# Designing an antibody Fv against a DUF504 domain-containing protein

The target is a DUF504 domain-containing protein from Nitrososphaerota.

Target sequence: MARKGRLEEIFSKALYADDAALYSVSYRDFENIVEVSLPEFVSLSENLQVIPQNRIVLVKKGNQILYRKHGY

Starting Fv, with its heavy and light chains each numbered sequentially: VH: EVKLDETGGGLVQPGRPMKLSCVASGFTFGMLLLNWVRQSPEKGLEWVAQIKAFLLGSETYYSDSVKGRFTISRDDSKSSVYLQMNNLRAEDMGIYYCTSLVNAKFYWGQGTLVTVSA VL: DVVMTQTPLSLPVSLGDQASISCRSSQSVNEDDPLNLLHWYLQKPGQSPKLLIYKISNRFSGVPDRFSGSGSGTDFTLKISRVEAEDLGVYFCSQLLGPELTFGGGTKLEIK

The structures and binding effects described here may be plausible, but all are computed predictions and none has been measured.

Round 1. Heavy M31V/N103V, in CDR-H1 and CDR-H3, is predicted to be severely damaging. In the baseline, heavy M31 lies against target L15, P39 and V42, while heavy N103 hydrogen-bonds to the backbone of target L15 and A20. Valine lacks both methionine's reach and asparagine's amide, but the variant cannot be placed reliably, so the cause is uncertain. The starting design remains the baseline.

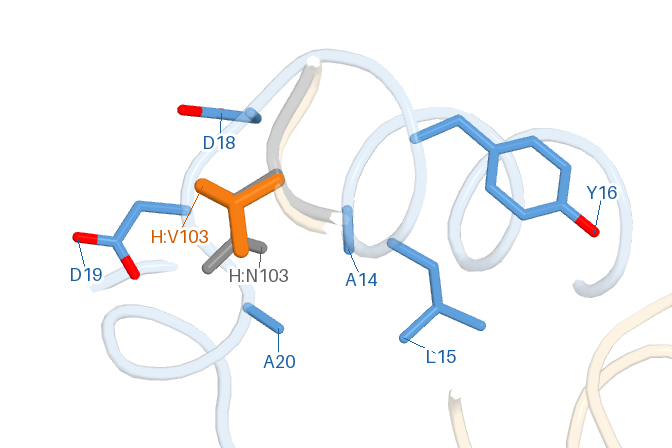
Heavy N103V overlaid on the baseline near target L15, D19 and A20, with the old side chain gray, the new one orange and target residues blue. Only one of the repeated predictions is pictured each time, with dashes for its possible hydrogen bonds; a bond that most other predictions lack is treated as absent in the text.

Round 2. Heavy T28V/N103L ranks lower and is dropped. Heavy L103 still meets target D18 and D19, but the hydrogen bond to A20 disappears and the backbone pairing shifts from L15 to Y16. Light K55 also loses its bond to target A17, and heavy residue 28, in CDR-H1, leaves target S43. Leucine probably suits this polar patch less well than asparagine.

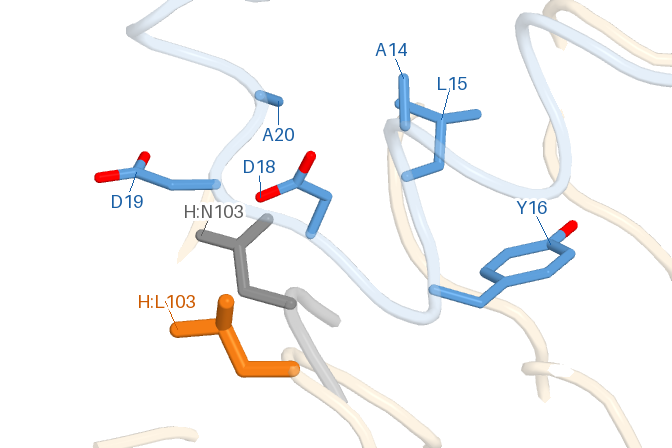
Heavy N103L beside target L15, Y16 and D18 to A20.

Round 3. With heavy F54L/L55F in CDR-H2, the modelled interface improves. Heavy F55 keeps leucine's contacts with target F11, F41 and V42, and exchanges L15 for L38, N47 and L48. Heavy residue 54 moves from target S45 and E46 to N47. The larger ring at 55 plausibly fills the hydrophobic patch better, although neither mutation is tested alone. Both enter the baseline.

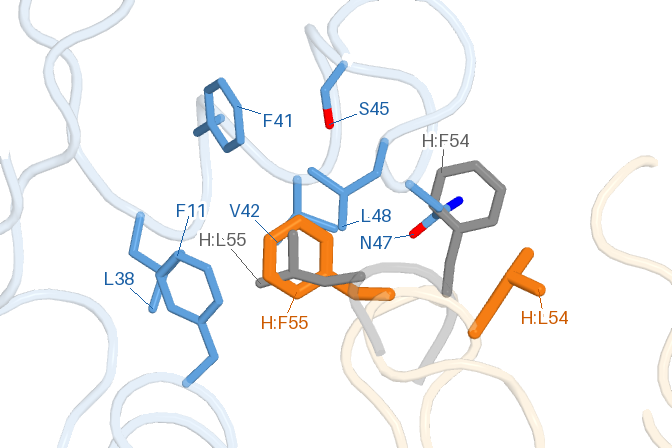
Heavy F54L/L55F among target F11, L38, F41, V42, N47 and L48.

Round 4. Heavy V102L with light L35I is predicted to bind more tightly. In CDR-H3, heavy V102 only grazes target L15, whereas the longer leucine rests against it. Light residue 35, in CDR-L1, stays on target Y16. The added nonpolar contact at 102 is a likely contributor, and the pair is carried forward.

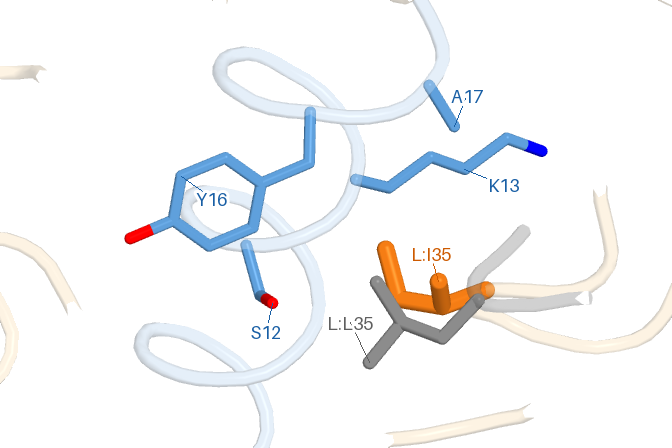
Light L35I near target S12 and Y16.

Round 5. For heavy L56S with light I35V, the predicted effect is strongly negative. Heavy L56, in CDR-H2, covers target F11, S12, L15 and Y16; serine trades these for a hydrogen bond to E8. Neighbouring heavy F55 slips off target L38, F41 and V42, while light V35 still reaches Y16. The polar bond seems poor compensation for the lost packing. The baseline stands.

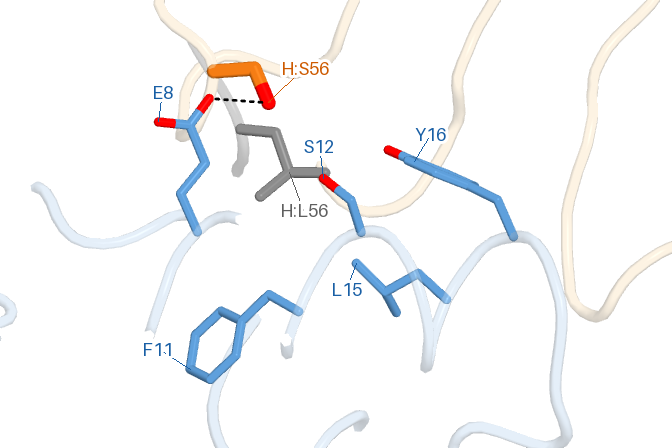
Heavy L56S with target E8, F11, S12, L15 and Y16.

Round 6. Heavy M31I/L54A is predicted to bind more weakly and is not kept. Heavy I31 retains target L15 and V42 but misses P39, and heavy A54 scarcely reaches target N47. Both side chains are shorter than those they replace, which may leave the surface less well covered.

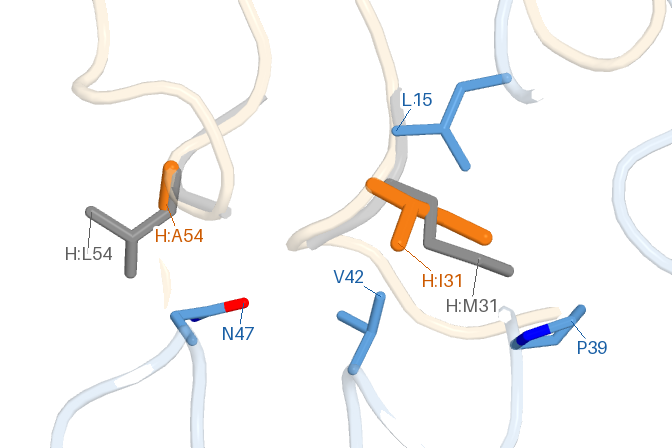
Heavy M31I/L54A near target L15, P39, V42 and N47.

Round 7. Heavy L54Y/F55R ranks far lower and is discarded. No dependable binding arrangement emerges, so the new contacts are unknown. Arginine would bring a charge to the largely nonpolar patch that heavy F55 occupies, a probable liability, though tyrosine at 54 may contribute too.

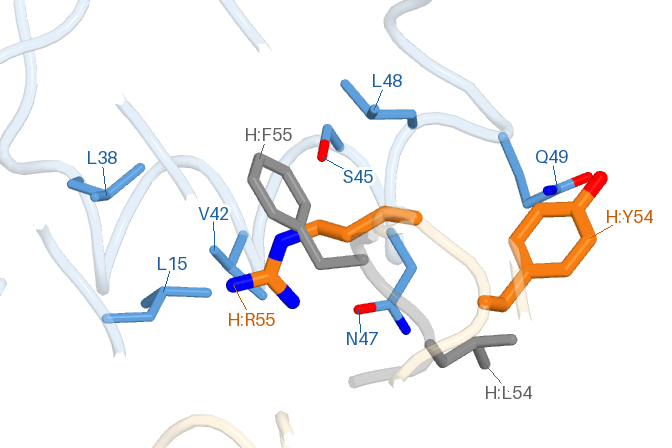
Heavy L54Y/F55R overlaid on the baseline near target L38, V42, N47 and L48.

Round 8. The modelled interface deteriorates sharply with heavy L33P/L101V, leaving the baseline unchanged. These CDR-H1 and CDR-H3 positions both touch target Y16 before and after mutation. However, heavy A53 loses its backbone hydrogen bond to Y16 as heavy M31 gains one, and heavy L54 leaves target N47. Proline's backbone constraint or valine's shorter reach may unsettle the loops around the tyrosine.

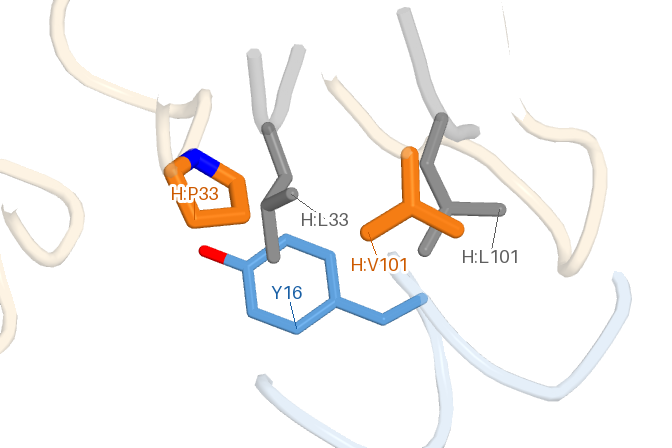
Heavy L33P/L101V around target Y16.

Round 9. Heavy L101T/N103F is predicted to be highly damaging. The Fv docks differently: heavy T101 meets target Q49 instead of Y16, and heavy F103 lies against target F11, P52 and Q53, pairing its backbone with L48. The shift suggests that the altered CDR-H3 no longer suits its original site. Neither mutation is retained.

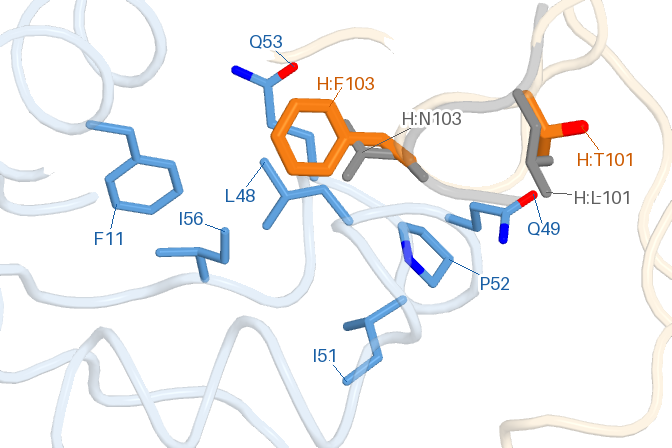
Heavy L101T/N103F, with the two binders superimposed, near target F11, L48, Q49, P52 and Q53.

Round 10. Heavy T28D/G57N is predicted to be advantageous and becomes the baseline. Heavy residue 28 has no consistent target contact in either form, and heavy N57, in CDR-H2, only brushes target E8. Elsewhere, heavy K52 gains a hydrogen bond to target S12, though it nears the like-charged K4, and the heavy M31 backbone bonds to target Y16. The mutated residues' own contacts do not explain the gain, which may come from loop adjustment.

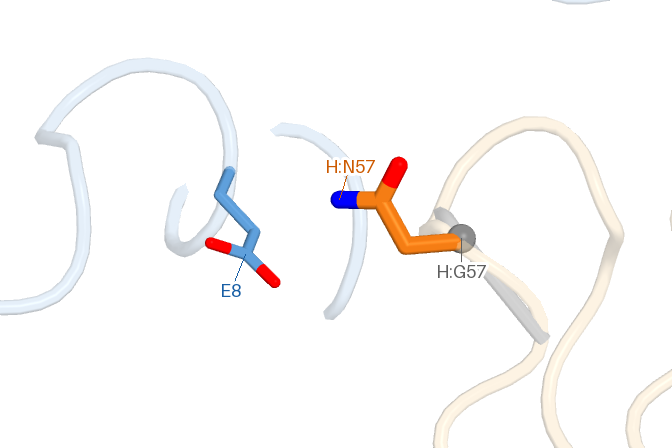
Heavy G57N near target E8.

Round 11. Heavy L33W/L54R ranks much lower and is set aside. Heavy W33 still touches target Y16 and heavy R54 still touches N47. Yet heavy K52 loses its hold on target S12 and Y16, and heavy A53 loses its backbone bond to Y16. The bulkier side chains may push CDR-H2 out of position.

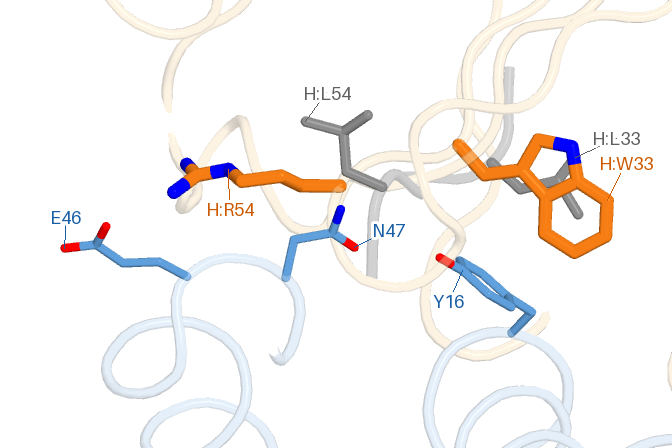
Heavy L33W/L54R with target Y16, E46 and N47.

Round 12. The predicted effect of heavy L101P/A104F, both in CDR-H3, is severely negative. In the baseline, heavy A104 pairs its backbone with target Y16 and sits against A17. Phenylalanine could crowd this close approach, and proline could distort the loop, but the modelled complex is too uncertain to tell. The baseline is retained.

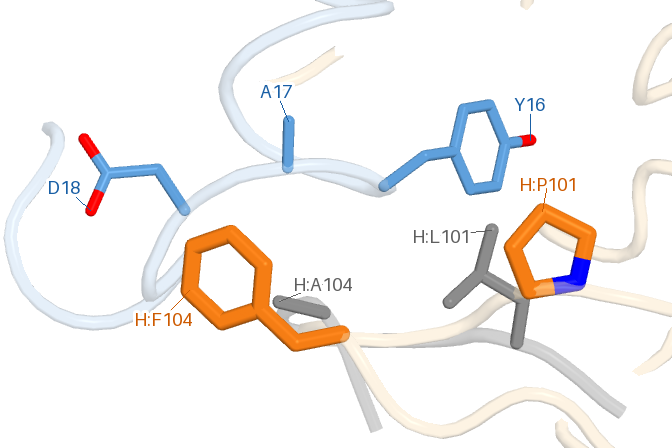
Heavy L101P/A104F near target Y16, A17 and D18.

Round 13. Heavy L101A/L102S is predicted to weaken binding and is not adopted. The two leucines rest on target Y16 and L15, respectively, which their small replacements hardly reach. A salt bridge from heavy E59 to target K4 also disappears. New contacts from heavy N103 to target D18 and D19 apparently do not make up for these losses.

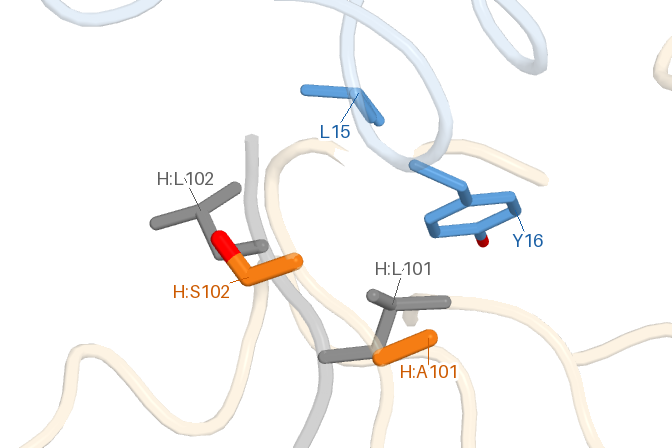
Heavy L101A/L102S beside target L15 and Y16.

Round 14. Heavy L56Y/L101I ranks far below the baseline, which stays in place. Both original leucines touch target Y16, and the variant has no reliable placement. Tyrosine may be too large at 56, or isoleucine's branching may fit poorly at 101, so preserving hydrophobic character may not be enough.

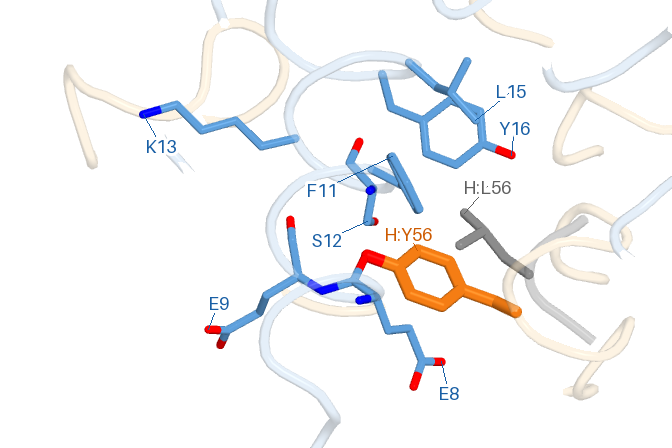
Heavy L56Y overlaid on the baseline near target S12, L15 and Y16.

Round 15. Heavy L54Y/N103I is predicted to be very damaging and is rejected. The model again settles on no clear arrangement. Isoleucine removes the amide of heavy N103, which lies beside target D19 and A20. However, tyrosine at heavy 54 also appears in round 7, so either mutation could be responsible.

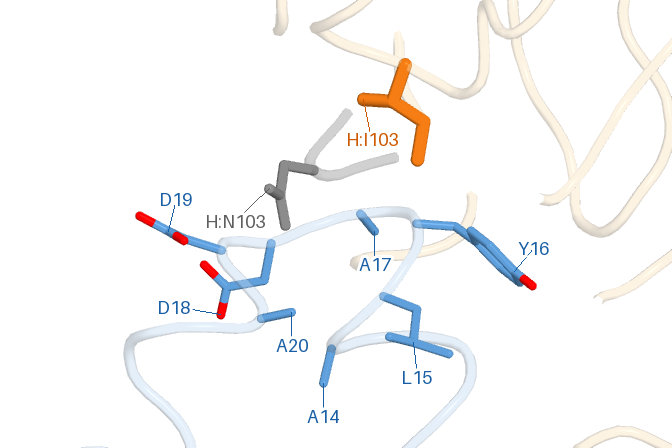
Heavy N103I overlaid on the baseline near target L15, D19 and A20.

The best design is the round 10 baseline, carrying heavy T28D/F54L/L55F/G57N/V102L and light L35I. It ranks far above the start, and its interface is predicted with confidence.

Final sequence: VH: EVKLDETGGGLVQPGRPMKLSCVASGFDFGMLLLNWVRQSPEKGLEWVAQIKALFLNSETYYSDSVKGRFTISRDDSKSSVYLQMNNLRAEDMGIYYCTSLLNAKFYWGQGTLVTVSA VL: DVVMTQTPLSLPVSLGDQASISCRSSQSVNEDDPINLLHWYLQKPGQSPKLLIYKISNRFSGVPDRFSGSGSGTDFTLKISRVEAEDLGVYFCSQLLGPELTFGGGTKLEIK

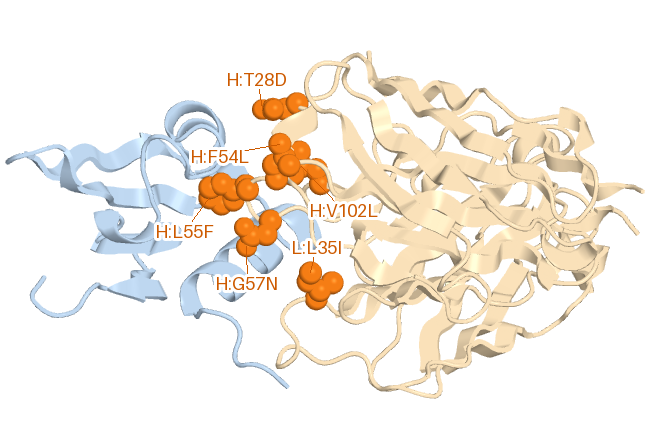
The whole final complex, with the target pale blue, the binder pale orange and side chains that differ from the start as orange spheres.

For this target, the predictions favor a close, mostly aliphatic enclosure of Y16, formed by leucines at heavy 33, 56 and 101 and isoleucine at light 35. They favor phenylalanine at heavy 55 against target F11, L38, F41, V42 and L48, with leucine beside it at 54. Methionine at heavy 31 and leucine at heavy 102 supply the reach to cover target L15.

Hydrogen bonds complete the modelled interface. Heavy M31, A53 and A104 bond through their backbones to target Y16, polar heavy N103 engages the backbone of target L15 and A20, and light K55 that of A17. Heavy K52 bonds to target S12, and heavy E59 pairs with target K4.

The predictions disfavor shortening the packing residues, placing a charge at heavy 55, replacing heavy N103 with a hydrophobic residue, and introducing proline or large aromatics around target Y16. Because every round changes two residues together, these preferences for individual positions remain inferences.